# Fitting a nanobody to ribosome-binding factor A

An exposed strand edge needs backbone hydrogen bonds, while the helices around it present a mix of greasy and polar side chains. That is the chemical problem at this site on ribosome-binding factor A from Chloroherpeton thalassium.

The target sequence: MSIRTERVAELIQRELSGIFEKELPRSGVLTTIVGVKITPDLSIARVYVSILGSKEMGASVMAHIQKENKHFRKLLSSKIRHQFKRMPSLEFYQDDLFDQAAHINELIRKANEASSPTPKPDDEA

The starting nanobody: QVQLQESGGGLVQPGGSLRLSCAASGFTEEPFVESWVRQAPGEGREWVSFIIVNNGNPYYADSVKGRFTIARDNVKNTLYLLMDSLKSDDTAVYYCAKIYLISPTTAYMYWGQGTQVTVSS

Backbone model:
Amino acid sequence: MSIRTERVAELIQRELSGIFEKELPRSGVLTTIVGVKITPDLSIARVYVSILGSKEMGASVMAHIQKENKHFRKLLSSKIRHQFKRMPSLEFYQDDLFDQAAHINELIRKANEASSPTPKPDDEA
Amino acid sequence: QVQLQESGGGLVQPGGSLRLSCAASGFTEEPFVESWVRQAPGEGREWVSFIIVNNGNPYYADSVKGRFTIARDNVKNTLYLLMDSLKSDDTAVYYCAKIYLISPTTAYMYWGQGTQVTVSS
């Protein structure tokens, strides 16, 4: 994999993550872009998504992502089109990395829900 | 701009020990989760360990409990994996992977390039 394809994949992942944050419906799940793989000719970007939370809600979010493929590509294009002669097509896949570790799902969910900013006296850390 | 760099892999005999390091640079926000993921030849990626940054709680896959220790040095911004009692089944490329929250419902992962660990007699 070339340095150019790696840089492009990282750019797509970063920008698409921001798009997901703004566009996906608020739900009881955490949607994570695990990674992006781009073909050497830059024609296809394969986006791997993991969804932490209930299986039914995760499937619903994934189906929504698939349905809105063209919309996400259009939004992504508005942010990065000048990096390409032609915008790559997007393909979305559900990654099962976090499904293999049910404890990580639970711990992340609890920490995310219970987190609150608590000021601590830090002089020099 | 952002970078995760793993180091500390190598060839070791069964029963041996290694310490993996992951140095992070260029990130403007603190990660939510820091983790180690491994991939053996011809296998899928396997979750090994993670730490929730805001409370420091570690978690380990059953296959490594009692043998591996995850630790974070907040001053050096470095994640460690201390591996003891290594077995041939631990042979894999080990990746540092960090999860960053954009919102309570959206996150992304950054991955390092990986470091090879080979346990062979």

All structures and binding outcomes here are computed rather than measured. Numbering runs sequentially along each chain, not by an antibody scheme, and residues belong to the binder unless assigned to the target.

At the start, the CDR3 loop pairs its backbone with target T31 and I33. F32, W47 and F50 cover the target's helical stretch from L97 to A111, and R45 forms a salt bridge with target D95.

Trial 1. T105G has a predicted effect on binding: a large impairment. T105 hydrogen-bonds to target R26 and pairs backbones with target T31, whereas the variant cannot be placed reliably. Glycine removes the side chain and may leave the loop too flexible. The starting design stays.

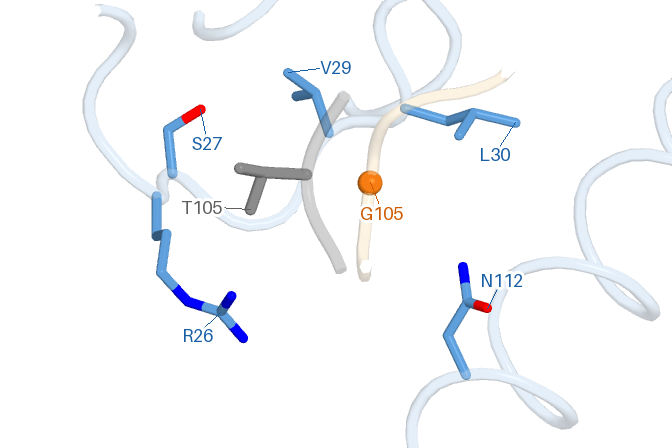
T105G near target R26, L30 and N112, with the old side chain gray, the new residue orange and the target blue. Only one of the repeated predictions is pictured each time, with dashes for its possible hydrogen bonds; the text counts only contacts that most of the models share.

Trial 2. With I99W/M109Y, predicted binding deteriorates sharply. I99 and M109 both rest against target F98, and the M109 backbone bonds to target Q13 and I33. No dependable complex emerges. Two large rings may crowd this area, though neither can be blamed alone, and both are dropped.

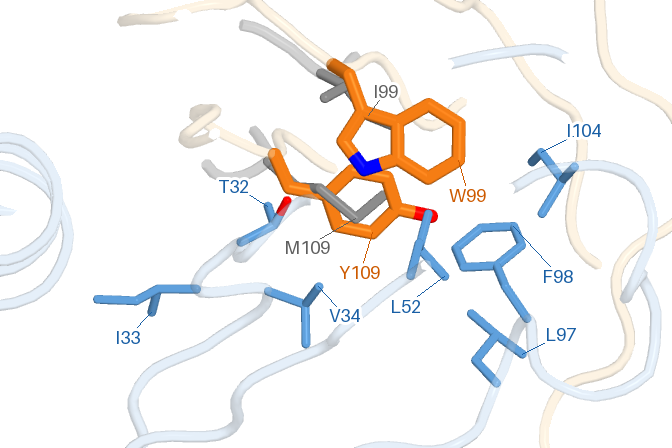
I99W/M109Y beside target V34, L97 and F98.

Trial 3. As far as predicted binding goes, F32S/T106V is beneficial. S32 gives up the ring's contacts with target I108 and A111, and I52 and I99 also lose packing. However, where T106 touches target E21, V106 reaches target S17 and F20 too. Replacing a hydroxyl with a methyl plausibly suits that partly nonpolar patch enough to cover the losses. Both mutations carry forward.

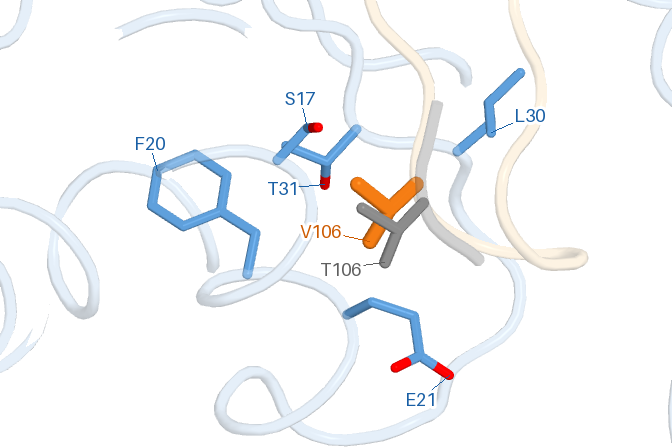
T106V beside target S17, F20 and E21.

Trial 4. What S103M/A107F does to modelled binding is reduce it greatly. Beforehand, S103 lies against target E21, and A107 sits on target T32 while pairing with the strand on either side. The variant has no trustworthy placement. A rigid ring may not fit so close to the strand, although the methionine could contribute. Neither is kept.

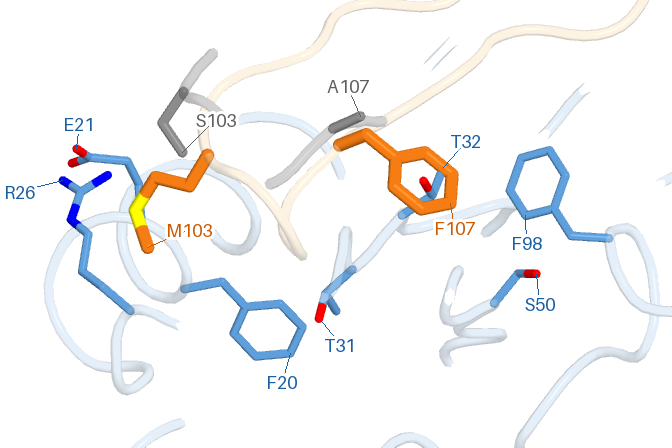
S103M/A107F laid onto the earlier design's pose, near target E21, T31 and T32.

Trial 5. As for S32F/N54G, the binder is predicted to end up binding better. S32 has no lasting contact, while F32 again covers target I108 and A111. Packing returns at I52 and I99, and A107 gains target L30. Position 54 in CDR2 makes no steady contact either way, so the ring is the likelier cause, though glycine could act indirectly. Both carry forward.

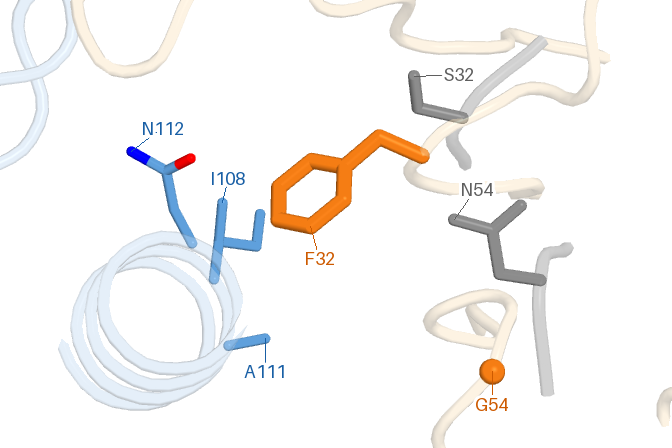
S32F/N54G with target I108, A111 and N112.

Trial 6. V106N/A107Q brings a large predicted impairment. N106 bonds to the backbone of target S17 but loses valine's contact with target F20. Q107 keeps the strand pairing and adds hydrogen bonds to target T32 and N112. Meanwhile F32, I52 and L101 each lose hydrophobic packing. The new bonds probably cannot repay those losses and the cost of stripping water from two amides. The pair is discarded.

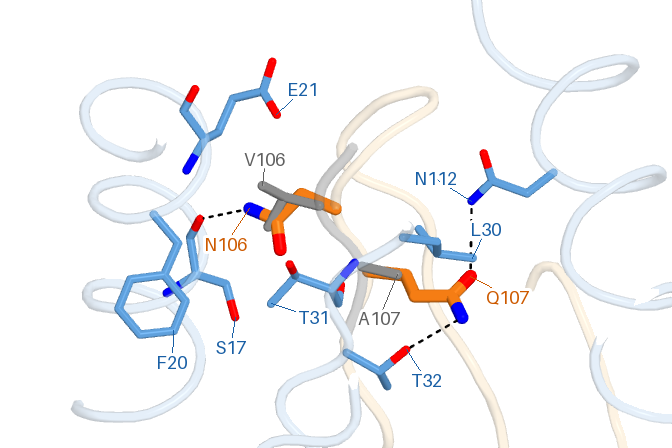
V106N/A107Q among target S17, F20, T32 and N112.

Trial 7. With F32Y, computed binding deteriorates relative to the best design so far. Either ring rests on target I108 and A111, so the contacts do not explain the drop. The added hydroxyl may be poorly accommodated beside these nonpolar side chains. F32 stays.

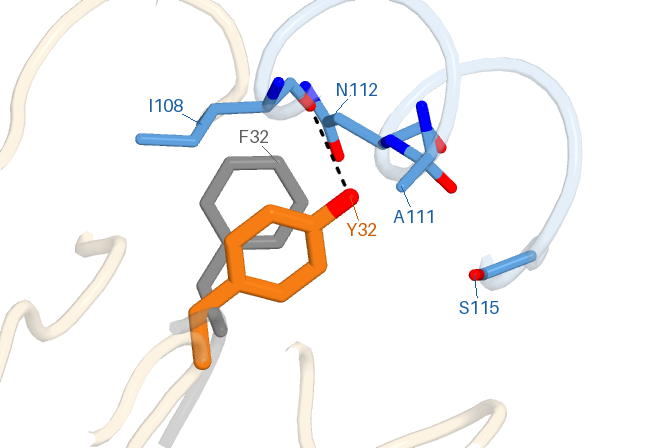
F32Y beside target I108, A111 and N112.

Trial 8. For modelled binding, A107P is strongly detrimental. A107 touches target L30 and T32 and pairs backbones with target T31 and I33, but the proline variant finds no convincing arrangement. Proline lacks an amide hydrogen and restricts the backbone, which probably breaks the pairing. Alanine stays.

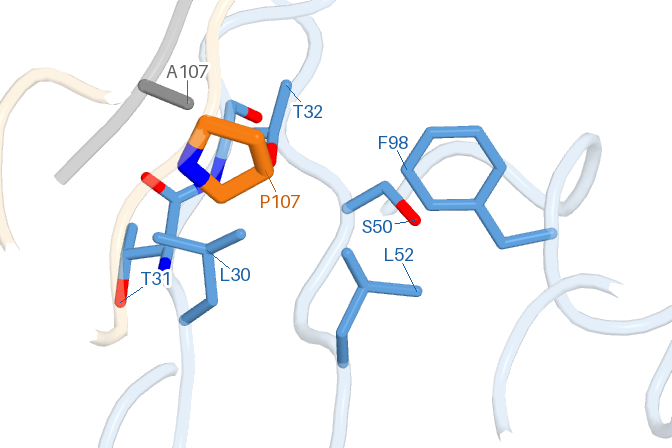
A107P laid onto the earlier design's pose, near target L30, T31 and T32.

Trial 9. What Y108T does to predicted binding is improve it. The CDR3 tyrosine only grazes target Q13, S17, T32 and I33, whereas threonine hydrogen-bonds to target Q13. R45 also gains packing with target L97, and I52 with target I108. A short, branched side chain may both position its hydroxyl better and favor an extended backbone. The mutation carries forward.

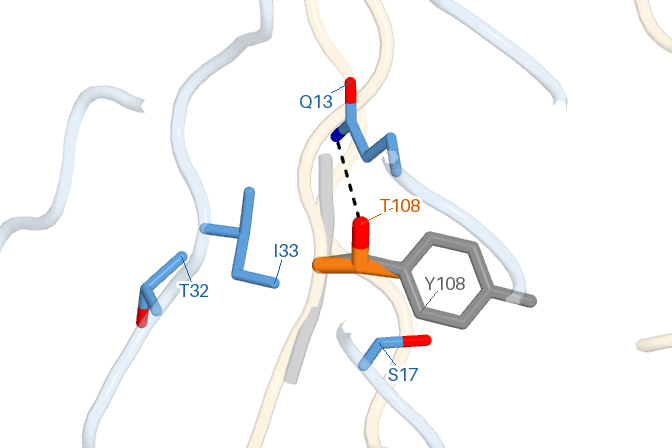
Y108T beside target Q13, S17, T32 and I33.

Trial 10. As for I102R/T105S, the binder is expected to bind worse. I102 leans on target S17 and E21. R102 keeps those contacts, adding a salt bridge to target E21 and hydrogen bonds to target R14 and S17. S105 retains the backbone bond to target T31. The binder shifts, however, perhaps to accommodate arginine or because serine braces the loop less well. Neither is kept.

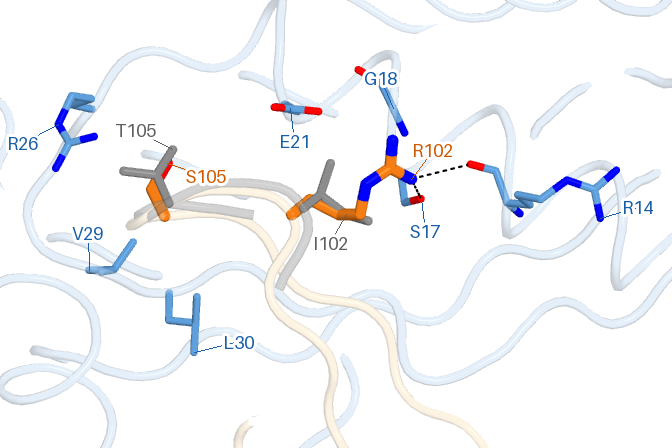
I102R/T105S near target R14, S17, E21 and L30.

Trial 11. Y59Q/P104Q is, by prediction, a probable wash. Y59 only brushes target H103, and P104 target L30. Q59 now meets target L107, and the Q104 backbone bonds to target N112. Elsewhere, I52 gains target A111 while R45 loses target L97. These peripheral positions seem tolerant, but the best design so far stands.

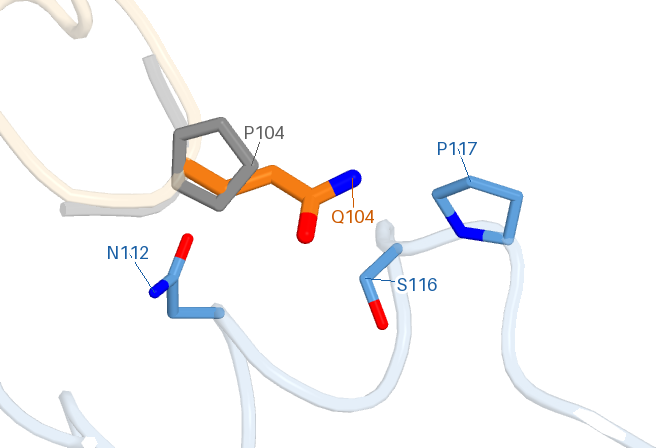
P104Q near target N112, S116 and P117.

Trial 12. With I99L/T105G, predicted binding deteriorates. L99 contacts target F98 as isoleucine does, G105 keeps the backbone bond to target T31, and T108 gains a bond to target S17. The contacts offer no explanation, but a looser loop would fit both this result and trial 1. Both mutations are dropped.

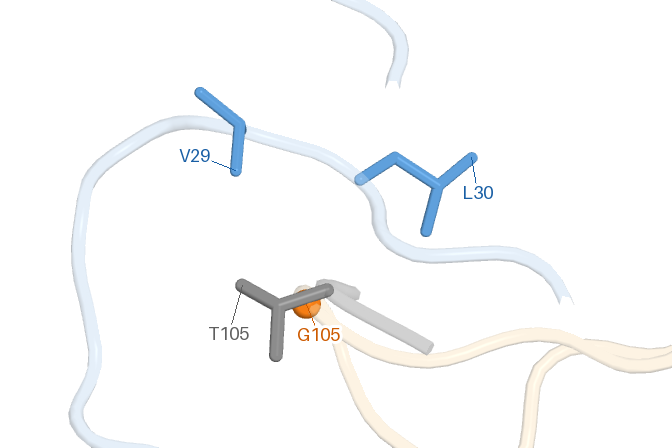
T105G beside target V29 and L30.

Trial 13. As far as computed binding goes, T105V/Y110D is detrimental. V105 preserves the pairing with target T31, and D110 loses tyrosine's faint contact with target E10. F50 and M109 gain packing, while I52 loses target I108. The missing threonine hydroxyl or repulsion between D110 and target E10 could be responsible. Neither mutation is retained.

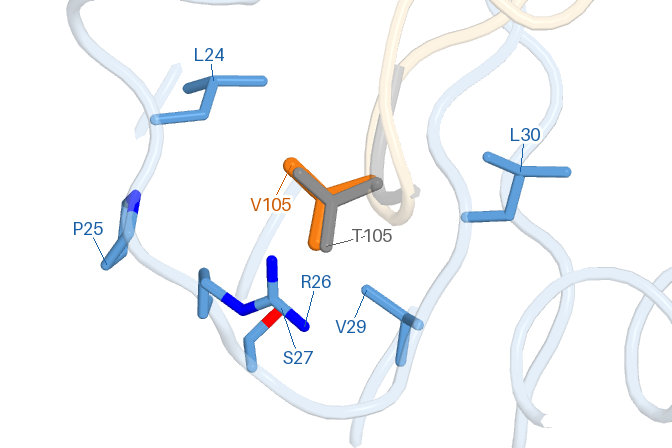
T105V near target R26, V29 and L30.

Trial 14. What Y59S/M109I does to modelled binding is reduce it severely. Position 59 remains marginal. I109 keeps its backbone bonds but trades target L97 for target T32 and F98. Although T108 gains a hydrogen bond, R45, W47 and I52 all lose packing. Since position 59 accepts glutamine in trial 11, branching at 109 is the likelier cause, though it is not isolated. The pair is discarded.

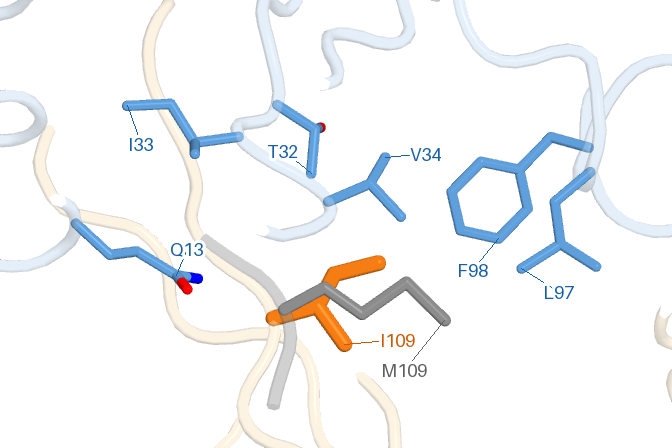
M109I among target T32, V34, L97 and F98.

Trial 15. As for N55G/A107Y, the binder is predicted to bind far worse. N55 in CDR2 only skims target L107, whereas A107 sits directly against the target strand. The variant yields no reliable complex. As in trial 4, a ring at 107 may obstruct pairing, though both trials include a second mutation. The best design so far stays.

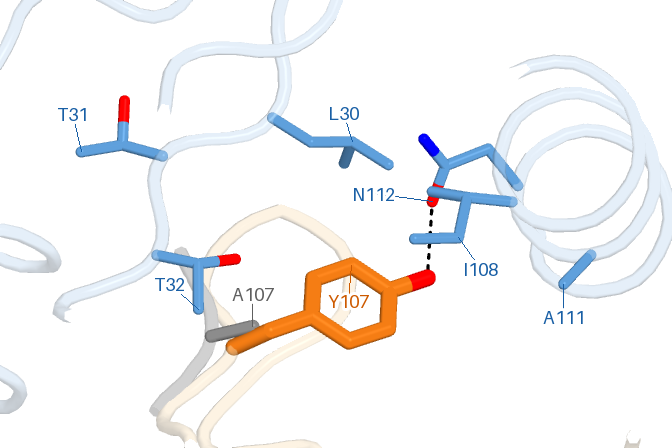
A107Y near target L30, T32, I108 and N112.

Trial 16. F32M/N55R comes out as a probable wash in predicted binding. F32 lies against target I108 and N112, while M32 merely grazes target L30. Position 55 swaps a glancing contact with target L107 for one with target A111. The contacts do not explain why losing the ring costs so little. Neither mutation is adopted.

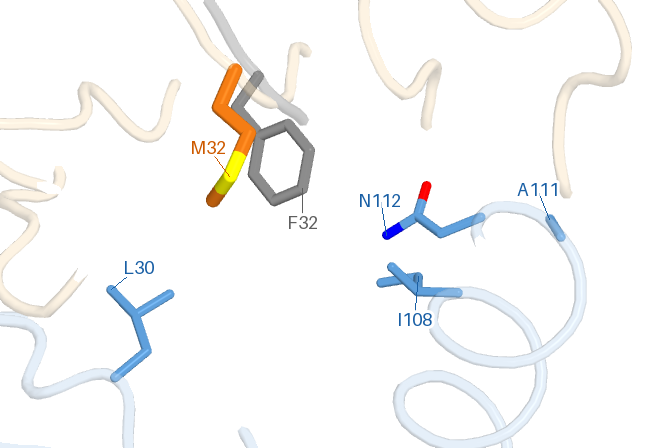
F32M near target L30, I108 and N112.

The best design overall comes from trial 9. It differs from the start by N54G/T106V/Y108T and is predicted to bind far better, with a confidently modelled interface.

Its sequence: QVQLQESGGGLVQPGGSLRLSCAASGFTEEPFVESWVRQAPGEGREWVSFIIVGNGNPYYADSVKGRFTIARDNVKNTLYLLMDSLKSDDTAVYYCAKIYLISPTVATMYWGQGTQVTVSS

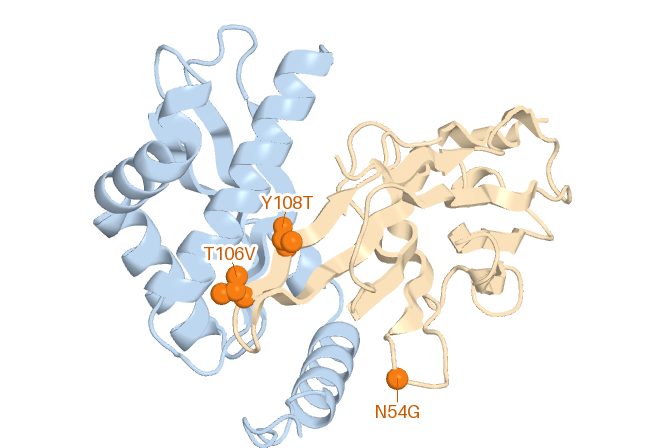
The final complex, with the target pale blue, the binder pale orange and side chains that differ from the start as orange spheres.

The predictions favor a CDR3 that pairs with target T31 and I33 through the backbones of T105, A107 and M109. They prefer threonine at 105, small alanine at 107 and unbranched methionine at 109. Between these, nonpolar V106 meets target F20, and compact, polar T108 bonds to target Q13. Around this core, F32, W47, F50, I52, I99 and W111 cover the target's hydrophobic helical surface, and R45 pairs with target D95.

The predictions disfavor glycine at 105, proline at 107 and tyrosine at 32. Paired mutations also argue, less directly, against bulky residues at 107, rings or branching at 109, and trading hydrophobic packing for extra hydrogen bonds.